# Mutating a minibinder against a MarR-type HTH protein

Target, an HTH MarR-type domain-containing protein from Actinomycetes: MTSARSMPDDQHVDERDVVVYLGLLMSQARDLILASRHPLRPSQFRVISMVPYDAGVSMTDLAERVGMTKQGVGQFVSGLVESGHLAIEEDPDDRRRRVVTRTQRGNEVTAELAWMLEGLEETWAKQVGERRYAQFRRTLEEIALR

Starting design, an 85-residue minibinder: SRELARRIERLEREIERLFRAWEARPDSDRKKGTLAILDFLGDEARVVAISFRAARNDDDLDAVDRLLRKVATALKVLADPPPLQ

Here is the predicted structure of the unmutated complex.
Amino acid sequence: MTSARSMPDDQHVDERDVVVYLGLLMSQARDLILASRHPLRPSQFRVISMVPYDAGVSMTDLAERVGMTKQGVGQFVSGLVESGHLAIEEDPDDRRRRVVTRTQRGNEVTAELAWMLEGLEETWAKQVGERRYAQFRRTLEEIALR
Amino acid sequence: SRELARRIERLEREIERLFRAWEARPDSDRKKGTLAILDFLGDEARVVAISFRAARNDDDLDAVDRLLRKVATALKVLADPPPLQ
């Protein structure tokens, strides 16, 4: 006869691991991004966010910043140029160089997304308290950036 | 290479299979969290596929292989949903 483990094991079984909790937080950010007027996929946002707000960046430097090959990031840049978020321009200091810049639309979209994500963090801080959220954020950064 | 292309295609199919399997389940916190991670991994698999198609030399292919391995490893931490009744 199998003895039913009536209370301790069932009460202490964590049906959700940390990956589920991370996914739930990602879902909140994803919902905000999809509700924006100009949604970008995470990989597109990763690329455009590494282009400086008011300066150009070479394709080689952008690839390094993003962690892609130059040819790979080139495909993302081409798509973002086609959608009007990025441009490829001559470097004003060296006409033989080409740089990637953000368009006005690109700046507006990235600013909107940054603002929405800041608002989400404010919501989280309100839910658990500012001091607790600050501690959580520091711990998360330490683990994620190691 | 043909082996790397096959591995990328398998990764994409597995992510899609898991996404559809979880999507068919009743709403729950676990479903919602898992689908969000799968959506992110699908986007990362697209980065791998795009980088593969753009690759011009062995160094590019090595970088693609490293990206592929990262996405595949991350996918392994996700459980299949319970069987449908």

The binder starts with its second helix laid across the target. The early part of this helix covers target V19, G23, L24, M26 and S27. Binder D29, D39, D43 and E44 form salt bridges with target R16, R30, R41 and R46, respectively, and the far end reaches target M68, Q71, Q75 and F76.

All structures and binding effects described here come from prediction, with no laboratory measurement behind them.

## Step 1: position 51

Versus the starting design, S to N at position 51 is predicted to bind better. The serine, late in helix 2, only grazes target G72. The longer asparagine hydrogen-bonds to target T69, including its backbone, which probably explains the gain. This variant becomes the current lead.

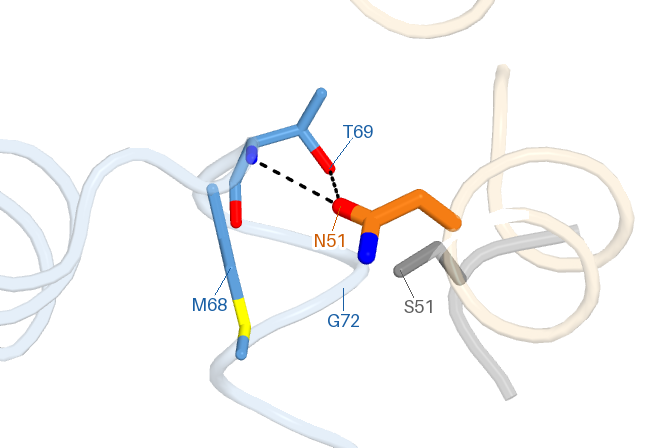
S to N at position 51 near target M68, T69 and G72, with the old side chain gray, the new one orange and target residues blue. Dashes in these pictures mark polar contacts in a single prediction; the text goes by what most predictions agree on, which may be fewer bonds.

## Step 2: position 51

With N to Y at position 51 in place, predicted binding falls sharply. The tyrosine rests on target M68 but gives up the hydrogen bonds to T69, and binder V47 loses its own contact with M68. A bulky ring appears to be a poor substitute for the amide, so N51 stays.

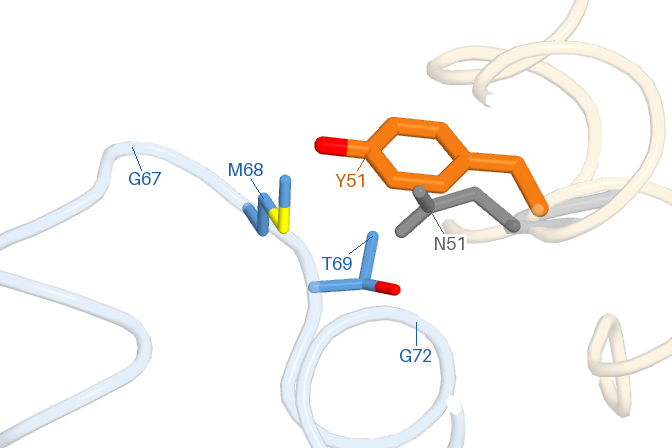
N to Y at position 51, with target G67, M68, T69 and G72.

## Step 3: position 67

Modelled binding strength for the L to M variant at position 67 seems level with the current lead. In helix 3, the leucine skims target G67, whereas the methionine packs against target M68. Elsewhere, binder R30 and R46 lose packing on target E15 and R41, possibly offsetting the new contact. L67 is retained.

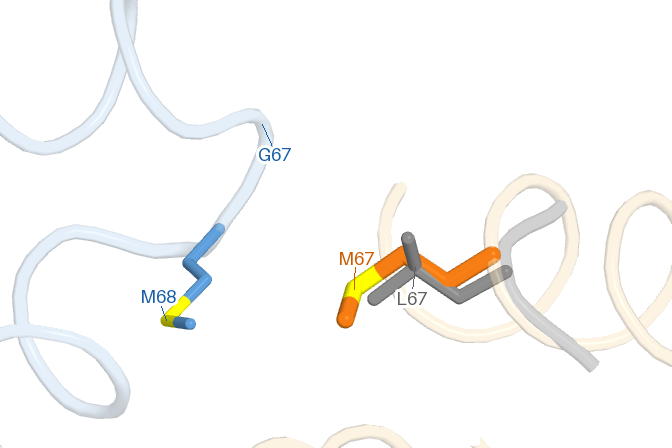
L to M at position 67, with target G67 and M68.

## Step 4: position 18

For L to K at position 18, computed binding to the target is steady. Neither side chain makes a lasting target contact from this helix 1 position, so the added charge has no evident partner. The mutation is not kept.

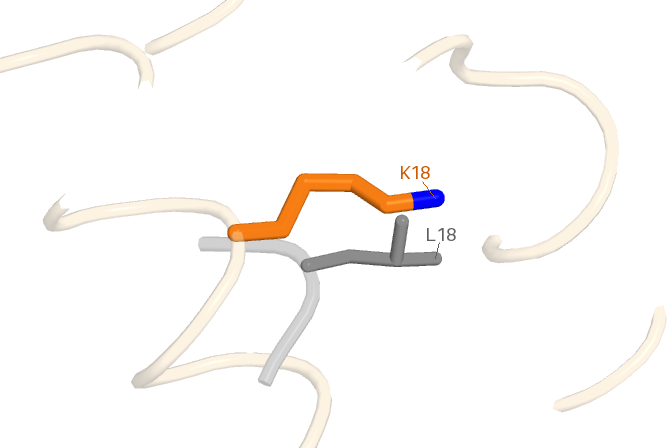
L to K at position 18, with no target residue near enough to draw.

## Step 5: position 34

Versus the current lead, T to Y at position 34 is predicted to bind about equally well. The threonine in helix 2 has no stable target contact. The tyrosine reaches target V20, and binder I37 picks up target M26, but the extra packing brings no clear benefit. The lead is unchanged.

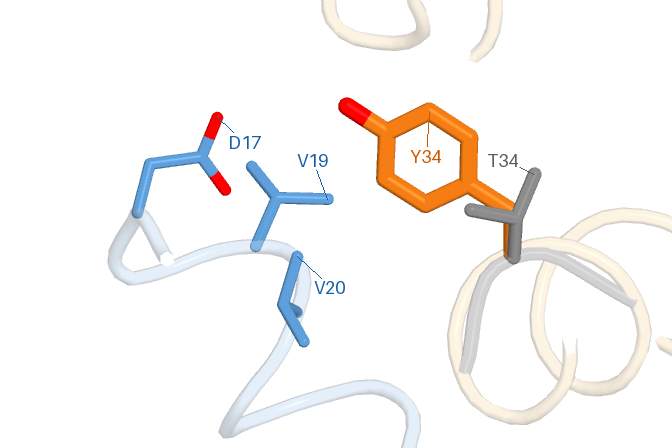
T to Y at position 34, with target D17, V19 and V20.

## Step 6: positions 30, 36 and 83

With R to N at position 30, A to L at position 36 and P to A at position 83 in place, predicted binding drops steeply. Binder R30 packs on target E15 and V20, while the shorter asparagine only brushes V20. L36 adds target R30 to the alanine's contact with S27, and loop position 83 has no lasting contact either way.

Binder D29 also loses its salt bridge to target R16, and binder K32 leaves target L24. A loosened start of helix 2 is a plausible cause, though no single mutation can be blamed. All three are discarded.

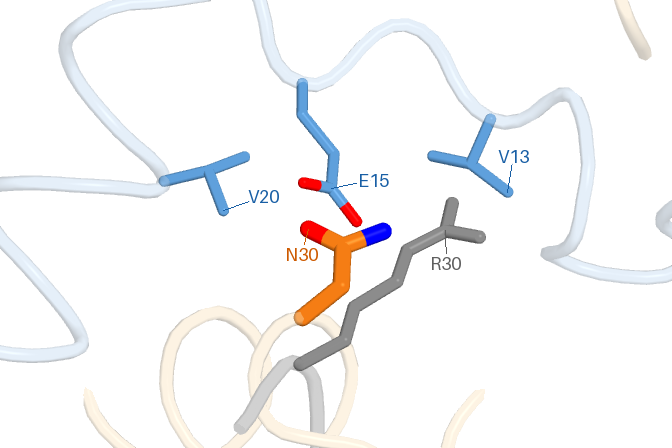
R to N at position 30, with target V13, E15 and V20.

## Step 7: position 33

Computed binding strength for the G to S variant at position 33 seems on a par with the current lead. The glycine in helix 2 sits lightly over target V20, G23 and L24. Serine packs on these and hydrogen-bonds to the backbone of V19 and V20, while binder I37 loses V19. The cost of burying a hydroxyl may cancel the gains. G33 remains.

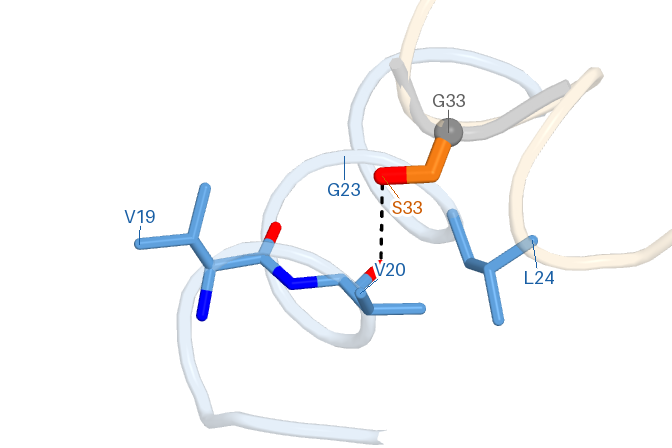
G to S at position 33, with target V19, V20, G23 and L24.

## Step 8: positions 33, 34 and 63

For G to A at position 33, T to Y at position 34 and A to I at position 63 together, predicted binding to the target is higher. A33 settles against target V20, G23 and L24, and Y34 only skims V19 and V20. In helix 3, I63 packs on target M68 and T69, where alanine hardly reached T69. Binder R30 gains a salt bridge to target D17 and a hydrogen bond to the E15 backbone, and binder I37 trades V19 for M26.

Since Y34 alone made little difference in step 5, the nonpolar filling at 33 and 63 is the likelier source, although neither is isolated. All three mutations enter the current lead.

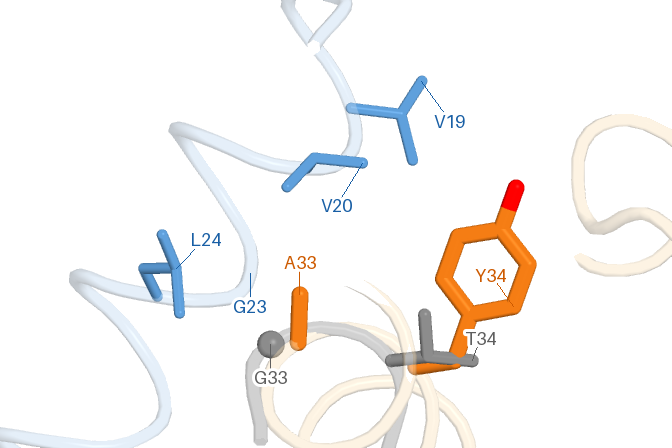
G to A at position 33 and T to Y at position 34, with target V19, V20, G23 and L24.

## Step 9: positions 29, 47 and 77

Versus the current lead, the combination of D to W at position 29, V to F at position 47 and V to L at position 77 is predicted to bind worse. W29 keeps target L24 and reaches M7 but cannot form the salt bridge to R16. F47 adds target R46 to the valine's contacts with M68 and F76, and L77 touches target V19 as before. Binder D43 loses its hydrogen bond to the target S43 backbone. Lost polar contacts may outweigh the added packing, and the set is dropped.

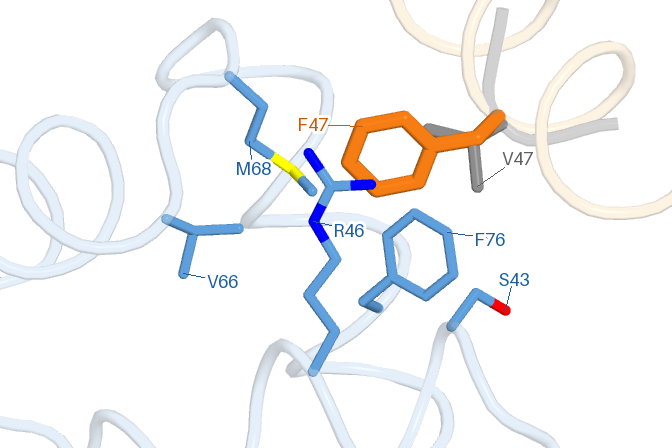
V to F at position 47, with target S43, R46, V66, M68 and F76.

## Step 10: position 47

With only V to F at position 47 in place, modelled binding falls. The ring again keeps target M68 and F76 and adds R46, so lost contacts do not explain the result. It may simply be too large for this spot under helix 2, which could also account for some of step 9. V47 stays.

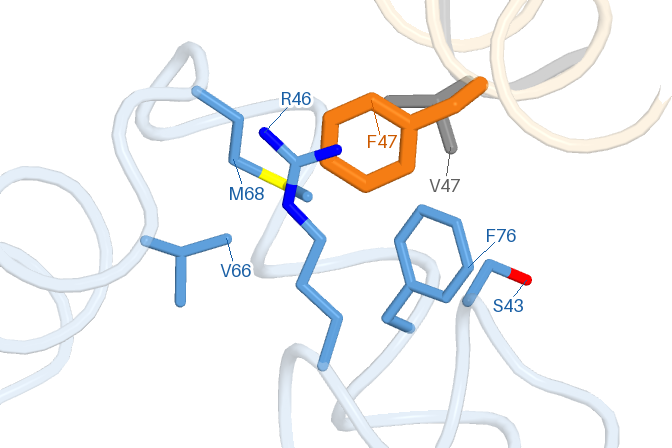
V to F at position 47 as a single mutation, with target S43, R46, V66, M68 and F76.

## Step 11: positions 29, 40 and 43

Predicted binding strength for the variant with D to T at position 29, F to L at position 40 and D to N at position 43 seems far below the current lead. T29 loses the salt bridge to target R16, and L40 keeps target M26 but lets go of P42. N43 merely grazes P42, giving up the aspartate's salt bridge to target R41 and hydrogen bonds to S43. Removing acids that face arginines is a likely cost, but it cannot be separated from the loss of the ring. None is kept.

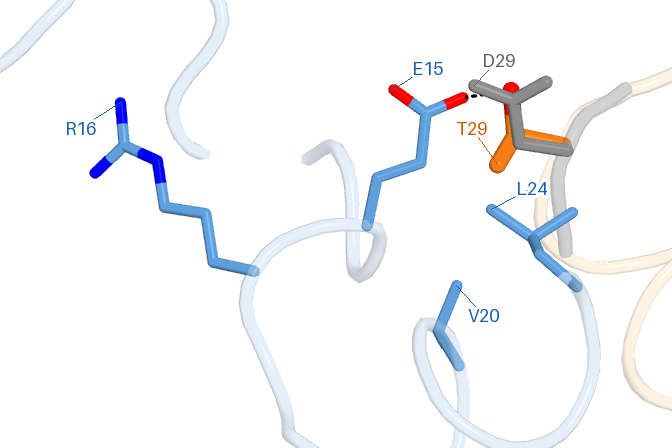
D to T at position 29, with target E15, R16, V20 and L24.

## Step 12: position 77

For V to L at position 77, computed binding to the target is essentially unchanged. Both side chains pack on target V19 from helix 3, and a new hydrogen bond from binder R30 to the target D14 backbone makes no evident difference. The lead keeps V77.

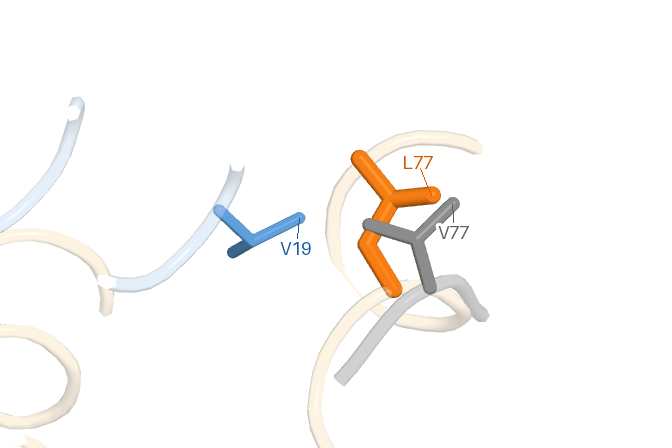
V to L at position 77, with target V19.

## Step 13: position 51

Versus the current lead, N to I at position 51 is predicted to bind far worse. Isoleucine packs on target M68 and T69, as asparagine does, but its side chain cannot hydrogen-bond. Binder I63 also loses M68, and binder R30 its bond to the target E15 backbone. Together with the serine and tyrosine results, this suggests that hydrogen bonding to T69 is what matters here. N51 is retained.

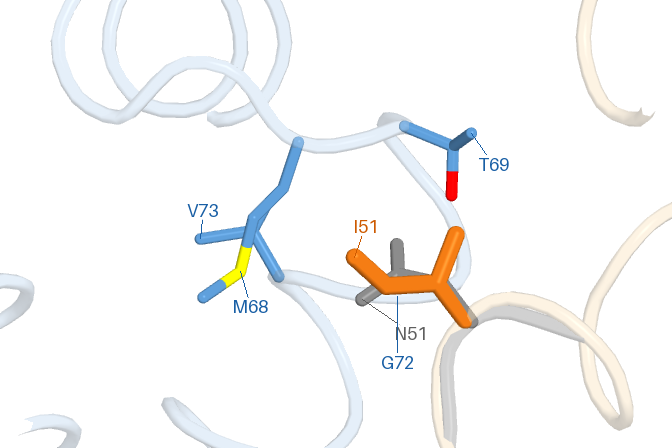
N to I at position 51, with target M68, T69, G72 and V73.

## Step 14: position 54

With A to G at position 54 in place, predicted binding stays level. Removing the methyl group at the end of helix 2 weakens contact with target Q71, while binder I50 gains target G72, perhaps compensating. The lead keeps A54.

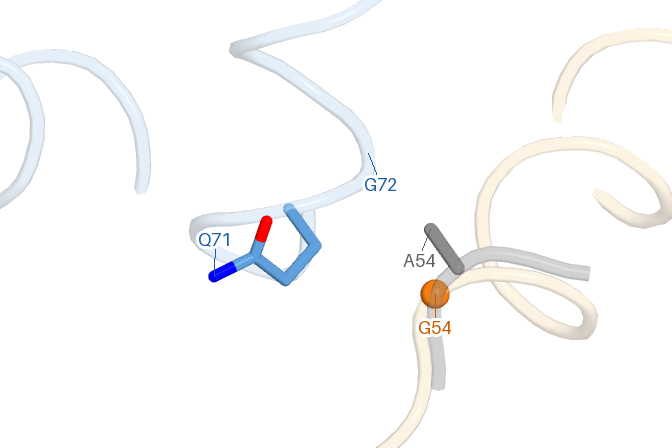
A to G at position 54, with target Q71 and G72.

## Step 15: positions 33, 43 and 63

Modelled binding strength for the variant with A to G at position 33, D to E at position 43 and I to K at position 63 seems lower than for the current lead. G33 loosens the packing on target V20, G23 and L24. E43 preserves the polar links to target R41 and S43, and K63 still touches target M68 and T69, though it places a charge beside the methionine.

Binder R30 loses its links to target D17 and the E15 backbone. The decline may reflect undoing the gains of step 8, but the causes are entangled. The lead stands.

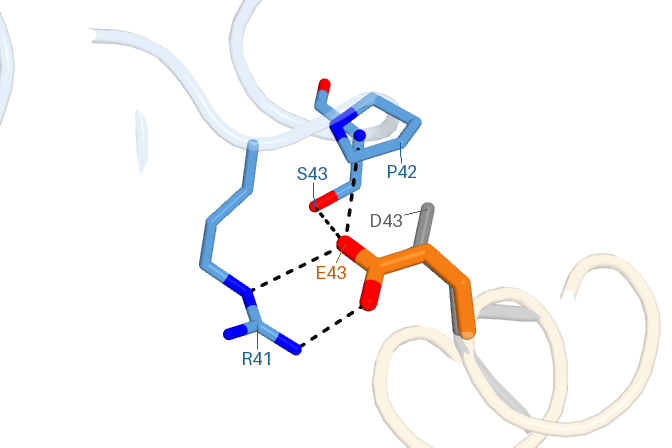
D to E at position 43, with target R41, P42 and S43.

## Step 16: positions 30, 32 and 33

For R to K at position 30, K to L at position 32 and A to F at position 33 together, predicted binding to the target is much lower. K30 only packs on target E15, without the arginine's backbone hydrogen bonds or salt bridge to D17. L32 loses target L24 and scarcely meets S27, and F33 keeps V20 and G23 but not L24.

The binder shifts on the target, separating binder D29 from R16 and binder F40 from M26. A ring wedged into the alanine's small space could cause this, though the other mutations may contribute. All are discarded.

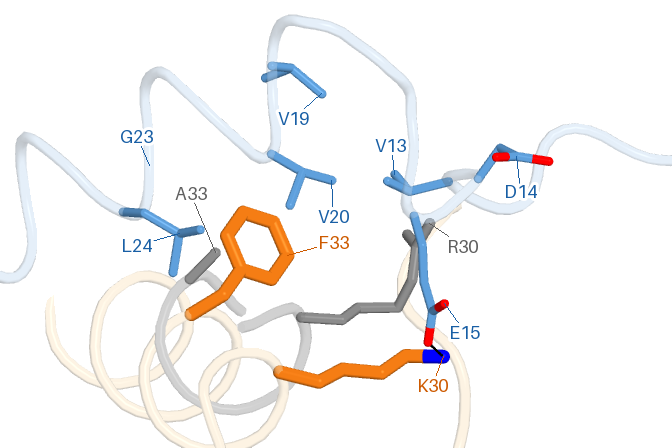
R to K at position 30 and A to F at position 33, with target residues including E15, V20, G23 and L24.

## Step 17: positions 29, 34 and 36

Versus the current lead, the combination of D to S at position 29, Y to R at position 34 and A to L at position 36 is predicted to bind worse. S29 loses the salt bridge to target R16, while R34 forms one with target D17. L36 adds target G23 and R30 to the alanine's M26 and S27, but binder K32 and A33 lose S27 and L24, respectively. Crowding or the missing acid could be responsible, and the set is not kept.

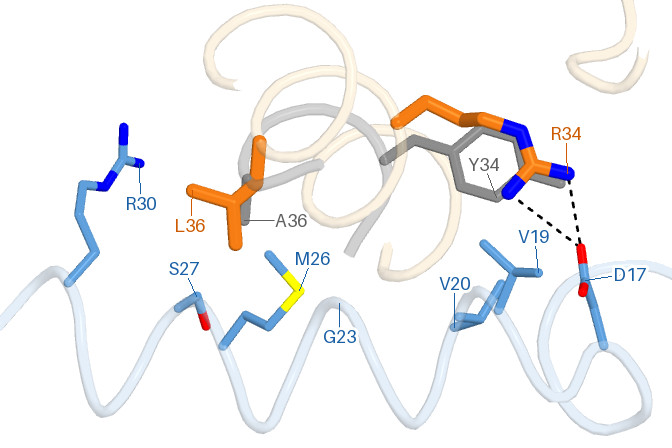
A to L at position 36 and Y to R at position 34, with target residues including D17, G23, M26, S27 and R30.

## The final design

The best design is the lead from step 8, carrying A33, Y34, N51 and I63. It is predicted to bind far better than the starting design, and its modelled interface is confident.

Final sequence: SRELARRIERLEREIERLFRAWEARPDSDRKKAYLAILDFLGDEARVVAINFRAARNDDDLDIVDRLLRKVATALKVLADPPPLQ

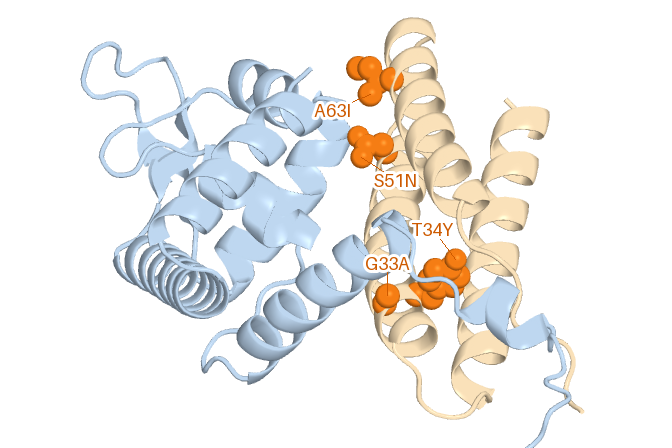
The final complex, with the target pale blue, the binder pale orange and side chains that differ from the start as orange spheres.

## What this target wants

The predictions favor a binder whose second helix carries the interface, with polar anchors around closely fitted nonpolar residues. The clearest preference is asparagine at binder position 51, hydrogen-bonded to target T69. Valine suits position 47, against target M68 and F76. Alanine at 33, over target G23, and isoleucine at 63, on target M68 and T69, are favored as part of a joint change.

The better models also keep binder D29 and D43 facing target R16 and R41, binder R30 reaching target D17 and nearby backbone, and binder F40 on target M26 and P42. Support for these comes only from combined mutations. Binder D39 and E44 pair with target R30 and R46 but are untested. Positions 18, 34, 54, 67 and 77 tolerate the single substitutions tried.

The predictions argue against tyrosine or isoleucine at 51 and phenylalanine at 47. Less directly, they discourage bulk at 33 or 36 and removal of the charges at 29, 30 and 43. Extra contacts alone do not reliably improve predicted binding to this target.